Target, the tRNA(fMet)-specific endonuclease VapC from the Bacteroidota/Chlorobiota group: MNRSLIDTDILSYFFKGIPSVGSGFQKYLKEYNQIEISIISVYEIRSGLFAKGALKQLAEFERFLLGCNVIPLSDQSVQISAEIYGKLKKEGQRLDDIDLLVAGIALENGFSLVTNNLKHFSRIPGLSVENWNS

Starting binder, a 122-residue nanobody: DVQLVESGGGSVQAGGSLRLSCAASGRTESIFIMAWFRQAPGKEREFVVAIFLLSGKKSYADSVKGRFTISVDNAKDTVYLQMNSLKPEDTAVYYCAAMAVDLDPKILYMYWGLGTQVTVSS

Backbone model:
């Protein structure tokens, strides 16, 4: 497995207990001892749990986060994301801003991206993509 | 540091039942997920069931839904797997697993037991 950034949808599937995702985390932690996630995915999970009032699930996620390496959104990540935006727009394509920012973080740090949204992210040059939900 | 000890494995006829136990010791307060995995000869280790200790959420592999039930005794740091309506394809070594967070350093760990054999004859 490659050193990877774990996307929001995969994190959500993990906490929903999707078996293939659980197996992906097990295999990854056998090879590496640190999970990398973006600050953007932290925001997305927190905001969803606050909206549901899911206090026990939030406490569970916060415990998980204590053992993770949370990768910030840097100036260089933003530059990379903006360049991808410009290239895709010239080609008549569009990717959601959140996805572009996540891709920028992965590329800046030399990570593969683990996501269930392979079709969207496969259009990004230089980004290796994996899906643990299968 | 967490130690996991499984028990309750054995041989049973198809349609029978077994109850597995997993006793956790050490820094058990750091555990937030307990799970069972299994590995049949010549196959990869596969997920069976998990329980998220803070929320109480349970998750089962499709192949065991309705037949297997996970439960926890927090007072004894012990997780149980009740396996009913056993089939020959349930034959495997069953491993207890725990996901825990150390706070110094802040690291996510996956701990494993040594496994217990379950054999289901037709």

The site is mostly helical. It includes the target's hydrophobic Phe14, Phe15, Leu29, Phe64 and Leu66, alongside polar Gln26, Glu60 and Arg63. The nanobody meets it with all three CDR loops and part of its framework. Numbering is sequential along each chain and follows no antibody scheme. All structures and outcomes here are computed, with no input from binding measurements. Each trial is compared with the reference, the best design up to that point.

Trial 1, p.Ser59Gly in CDR2, is predicted to bind better and becomes the reference. Ser59 packs against the target's Gly17 and hydrogen-bonds to its backbone, whereas glycine only grazes Lys16 and Gly17. The bond is evidently dispensable, though the contacts do not explain the gain.

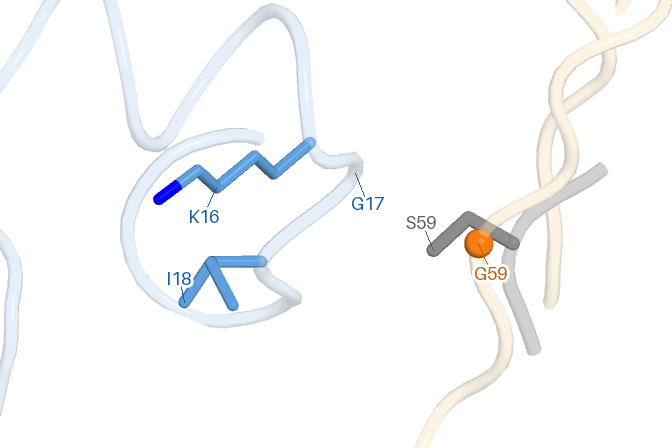
The p.Ser59Gly swap beside target Lys16, Gly17 and Ile18, with the old side chain gray, the new one orange and target residues blue. Only one of the repeated predictions is pictured each time, with dashes for its possible hydrogen bonds; the text goes by what most predictions agree on, which may be fewer bonds.

With p.Leu54His in CDR2, trial 2 ranks far lower. Histidine keeps leucine's packing and backbone hydrogen bond with the target's Glu60 but loses Ala59. A polar ring probably suits that small nonpolar surface less well.

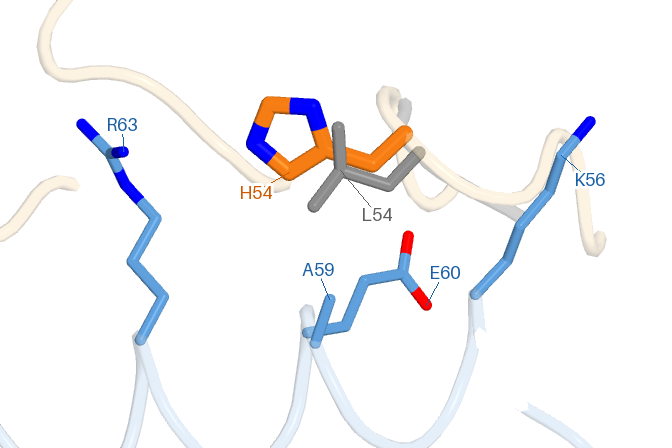
The p.Leu54His swap near target Lys56, Ala59, Glu60 and Arg63.

Trial 3 combines p.Ile31Leu/p.Leu54Asn/p.Ser55Val and is much less likely to bind, by the model. In the reference, CDR1 Ile31 brushes the target's Arg63, while in CDR2 Leu54 rests on Ala59 and Glu60, and Ser55 hydrogen-bonds to Glu60. The variant cannot be placed reliably. Losing both a nonpolar side chain and a hydroxyl may matter, but the effects cannot be separated.

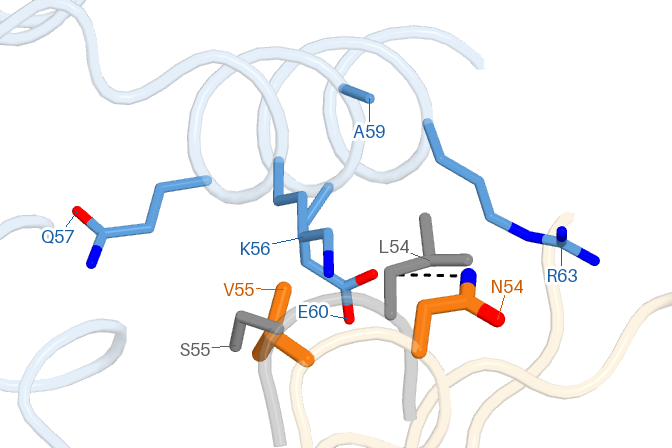
The p.Leu54Asn/p.Ser55Val swaps near target Lys56, Ala59 and Glu60.

In trial 4, p.Phe32Trp in CDR1, the modelled interaction gets far weaker. Phe32 lies against the target's Arg63 and Phe64; with tryptophan, no dependable binding geometry emerges. The double ring may be too bulky for this space.

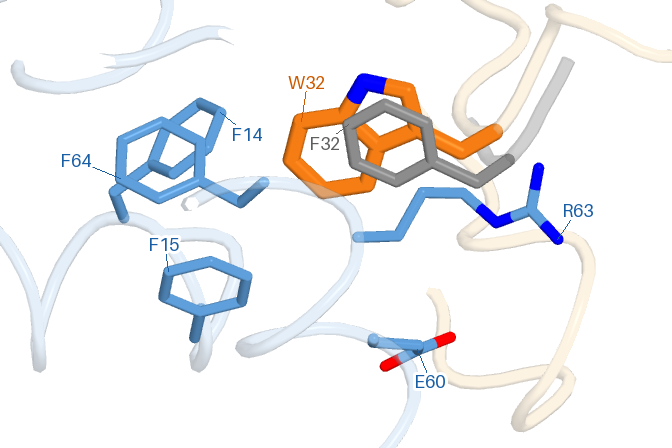
The p.Phe32Trp swap among target Phe14, Phe15, Arg63 and Phe64.

Trial 5, p.Ile107Arg in CDR3, ranks higher and is carried forward. Isoleucine only skims the target's Asn33, Gln34 and Gly67, while arginine packs against Asn33. A long side chain with a polar tip plausibly suits this polar loop.

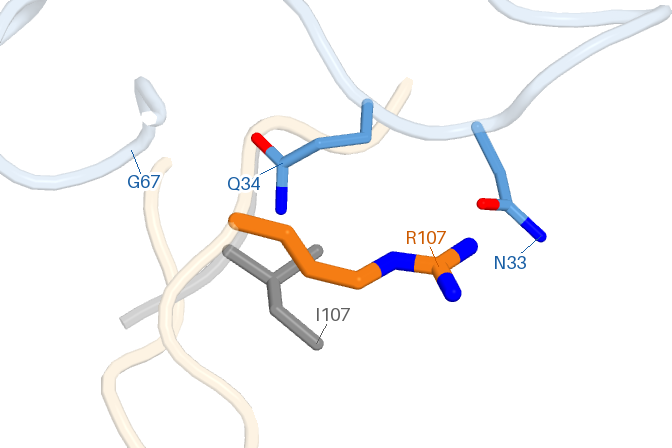
The p.Ile107Arg swap beside target Asn33, Gln34 and Gly67.

Trial 6, p.Phe52Leu/p.Ser55Thr/p.Arg107Ala, is predicted to bind much worse. In CDR2, Leu52 keeps the target's Phe15 and Glu60 but loses Phe14 and Gly17, while Thr55 retains a hydrogen bond to Glu60. Ala107 gives up the packing on Asn33. The two smaller side chains are plausible causes, although neither is tested alone.

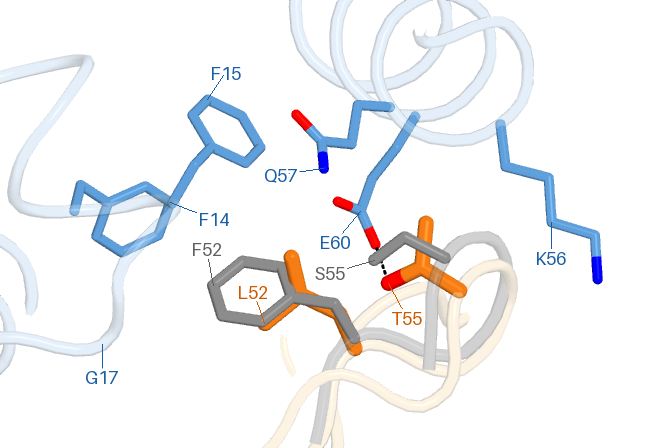
The p.Phe52Leu/p.Ser55Thr swaps near target Phe14, Phe15 and Glu60.

For p.Val101Ile in CDR3, trial 7, the modelled interaction gets weaker. Both residues contact the target's Arg63 and Leu66, but binder Phe32 now loses Arg63, and binder Leu108 loses its backbone bond to Gly67. The extra carbon may nudge neighbouring residues out of position.

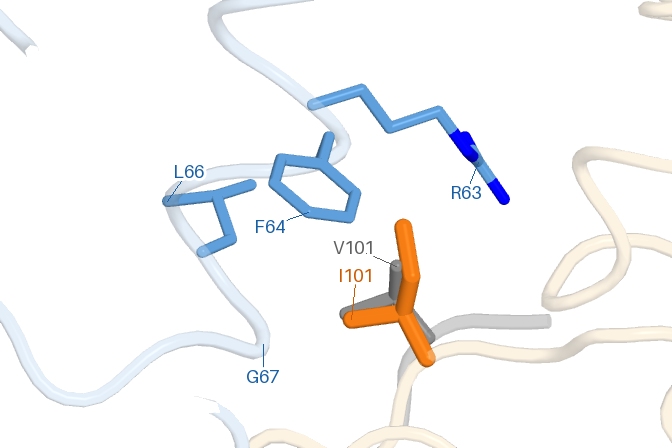
The p.Val101Ile swap beside target Arg63, Phe64 and Leu66.

Trial 8, p.Ser55Thr/p.Leu103Pro/p.Leu108Phe, is more likely to bind, by the model, and becomes the reference. In CDR3, Phe108 keeps leucine's contacts with the target's Leu29, Ile35, Phe64 and Gly67, adds Cys68, and moves its backbone bond from Gly67 to Asn33. Pro103, like the leucine before it, hardly meets Leu66. Thr55 keeps a side-chain bond to Glu60 and adds packing on Lys56 and Glu60.

Elsewhere, binder Phe32 gains Phe15 and Glu60, while the salt bridge from binder Glu44 to target Lys27 disappears. Fuller packing may outweigh such losses, but no single swap can be credited.

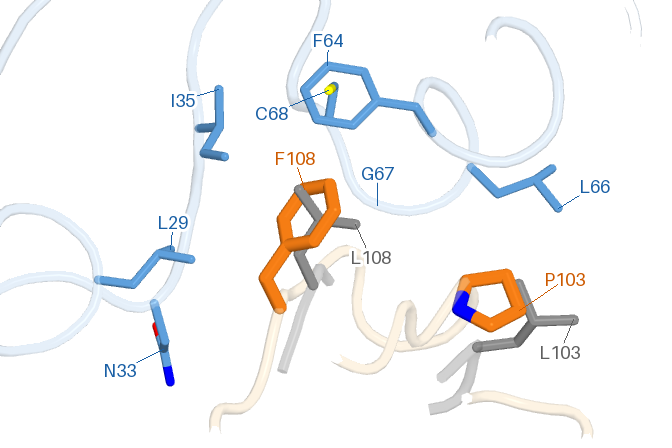
The p.Leu103Pro/p.Leu108Phe swaps near target Leu29, Ile35, Phe64, Leu66 and Cys68.

Trial 9, p.Phe108Asp, ranks far lower. The model finds no convincing complex once the ring is gone. A carboxylate among the target's Leu29, Ile35 and Phe64 would probably shed water without finding a compensating partner.

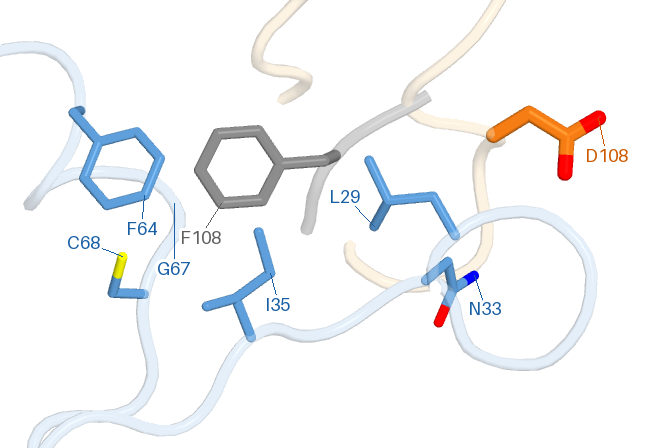
The p.Phe108Asp variant laid onto the earlier design's pose, near target Leu29, Ile35 and Phe64.

With p.Lys58Thr in CDR2, trial 10 ranks about the same, and the reference stands. Lysine is only marginally near the target's Lys16, as threonine is near Lys16 and Gly17, so this side chain appears to contribute little.

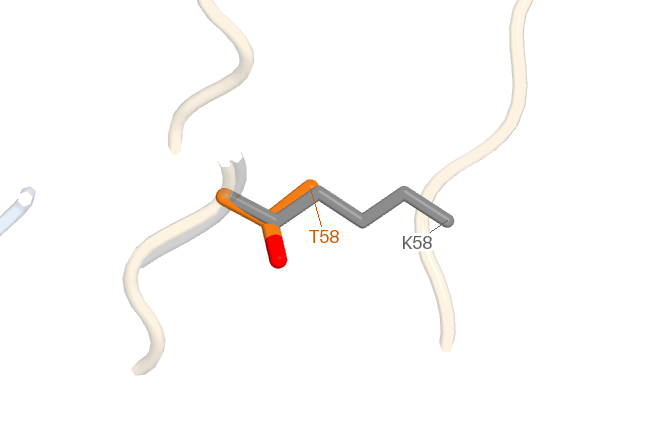
The p.Lys58Thr swap, with no target residue close enough to draw.

Trial 11, p.Phe32Tyr, leaves predicted binding essentially unchanged and is not kept. Tyrosine preserves the contacts with the target's Phe15, Glu60, Arg63 and Phe64 and adds a hydrogen bond to the Glu60 backbone. That bond may only repay the cost of burying a hydroxyl.

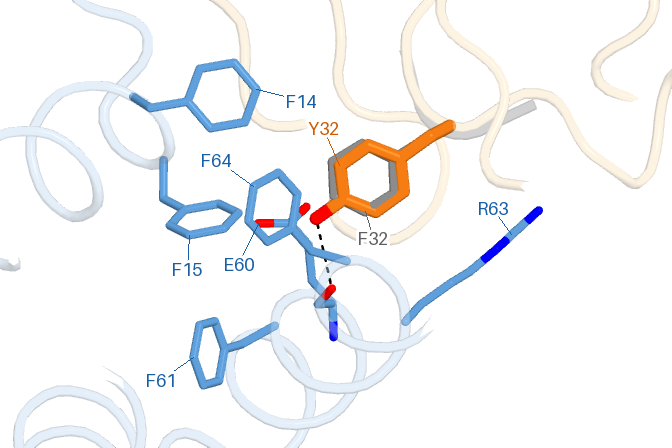
The p.Phe32Tyr swap among target Phe15, Glu60, Arg63 and Phe64.

Trial 12, p.Phe52His, is predicted to bind worse. Histidine still touches the target's Phe14, Phe15 and Glu60, and adds hydrogen bonds to Glu60 and the Phe14 backbone. However, binder Thr55 loses its own bond to Glu60. The new bonds apparently cannot replace a larger, nonpolar ring beside the target's phenylalanines.

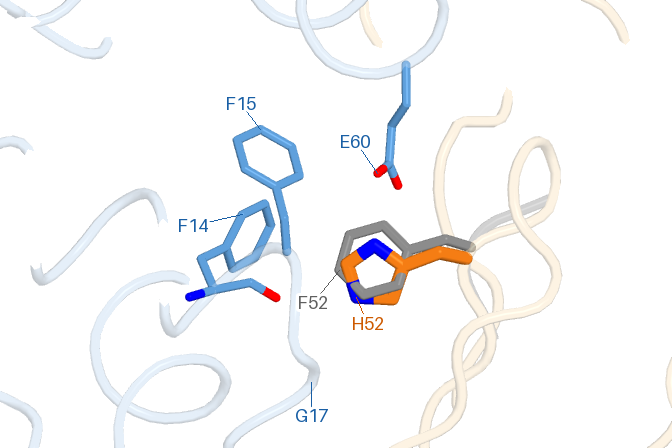
The p.Phe52His swap beside target Phe14, Phe15 and Glu60.

In trial 13, p.Thr55Glu, the modelled interaction weakens. Packing on the target's Lys56, Gln57 and Glu60 persists, but a backbone bond replaces the side-chain bond to Glu60. Glutamate lacks threonine's hydrogen-bond donor and may also repel the target's carboxylate.

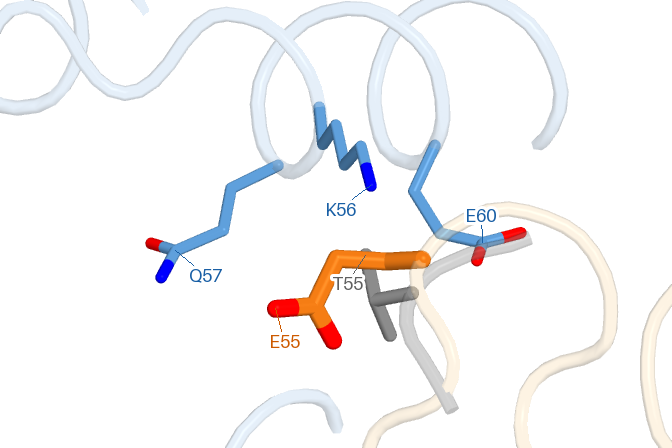
The p.Thr55Glu swap near target Lys56, Gln57 and Glu60.

Trial 14, p.Phe108Met, ranks level with the reference, so phenylalanine stays. Methionine loses the target's Cys68 but keeps Leu29, Ile35, Phe64, Gly67 and the backbone bond to Asn33. Hydrophobic bulk therefore seems more important here than aromaticity.

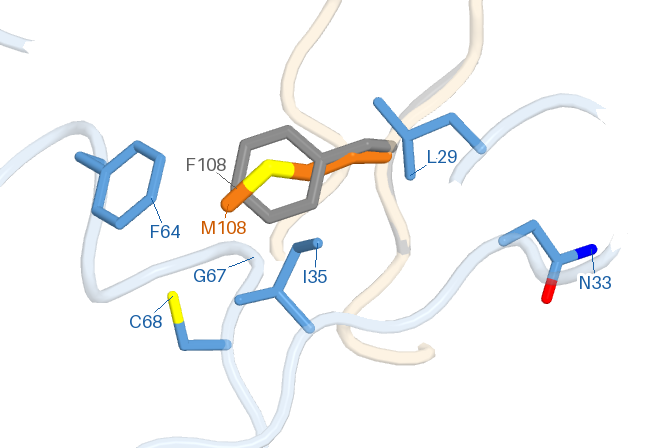
The p.Phe108Met swap among target Leu29, Ile35, Phe64 and Cys68.

With p.Tyr109Asp in CDR3, trial 15 is predicted to bind better and becomes the reference. Both residues make only glancing contact with the target's Asn33, and binder Val101 loses its packing on Leu66. These contacts do not account for the improvement.

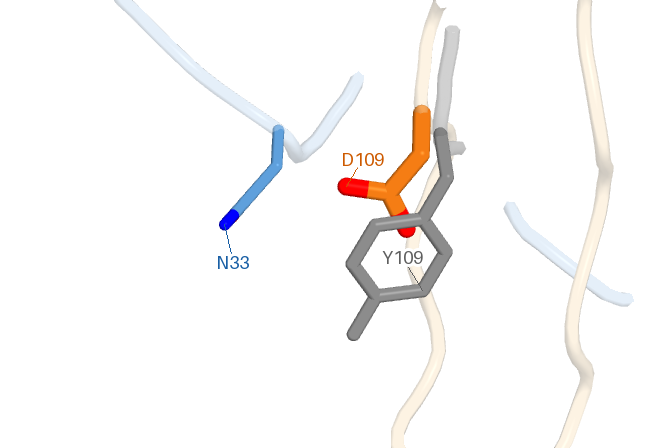
The p.Tyr109Asp swap near target Asn33.

Trial 16, p.Glu29Asp in CDR1, makes no appreciable difference to the ranking and is dropped. Either residue hydrogen-bonds to the target's Arg63 through its own backbone, which presumably makes side-chain length unimportant.

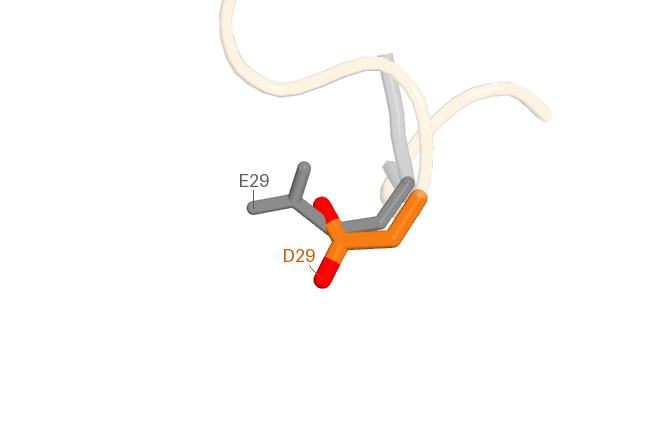
The p.Glu29Asp swap, with no target residue within drawing range.

Trial 17, p.Met99Asn in CDR3, is far less likely to bind, by the model. Methionine spans the target's Phe14 and Leu29, whereas the shorter, polar asparagine scarcely reaches Leu29. Binder Phe32 also trades Phe15, Glu60 and Arg63 for Phe14, suggesting that Met99 supports the surrounding packing.

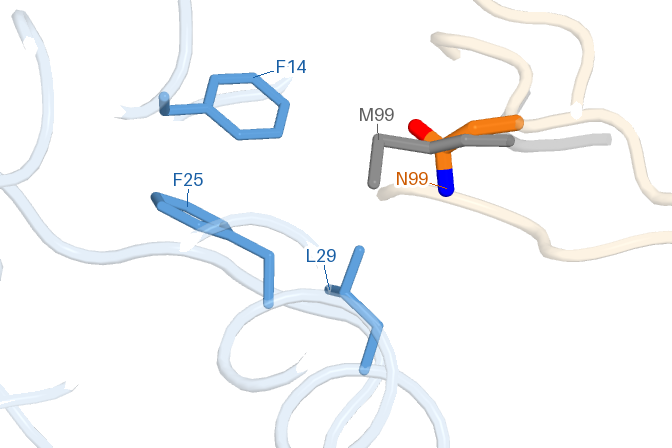
The p.Met99Asn swap near target Phe14, Phe25 and Leu29.

Trial 18, p.Thr55Asn, ranks lower. Asparagine still hydrogen-bonds to the target's Glu60 but loses threonine's packing on Lys56 and Glu60. Together with the glutamate result, this suggests that the position benefits from both a donor and a close fit.

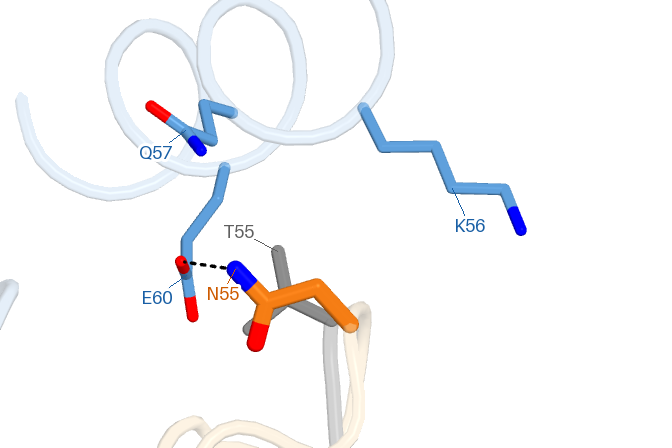
The p.Thr55Asn swap beside target Lys56, Gln57 and Glu60.

The best design overall is that of trial 15, carrying p.Ser55Thr/p.Ser59Gly/p.Leu103Pro/p.Ile107Arg/p.Leu108Phe/p.Tyr109Asp. It is predicted to bind far better than the start, and its interface is modelled with confidence.

Final binder: DVQLVESGGGSVQAGGSLRLSCAASGRTESIFIMAWFRQAPGKEREFVVAIFLLTGKKGYADSVKGRFTISVDNAKDTVYLQMNSLKPEDTAVYYCAAMAVDPDPKRFDMYWGLGTQVTVSS

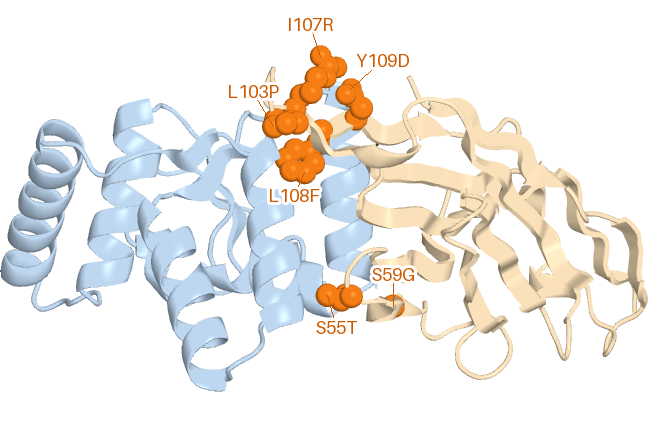
The final complex, with the target pale blue, the binder pale orange and side chains that differ from the start as orange spheres.

Against this target, the predictions favor a hydrophobic core formed by all three CDRs. Binder position 32 takes phenylalanine or tyrosine against Phe15, Arg63 and Phe64, and position 52 prefers phenylalanine against Phe14 and Phe15. Met99 bridges Phe14 and Leu29, and phenylalanine or methionine at 108 covers Leu29, Ile35 and Phe64. Around the target's Glu60, the model favors leucine at 54 and a small hydroxyl side chain at 55. At the edges it favors Gly59, Arg107 and Asp109, while positions 29 and 58 tolerate the swaps tried. Framework Phe37 and Trp112 on Gln26, and Phe47 on Pro19, persist but are untested.

The predictions argue against polar replacements at 52, 54, 99 and 108, added bulk such as Trp32 or Ile101, and glutamate or asparagine at 55. Extra hydrogen bonds alone bring no predicted gain at 32 or 52, where nonpolar fit appears to matter more.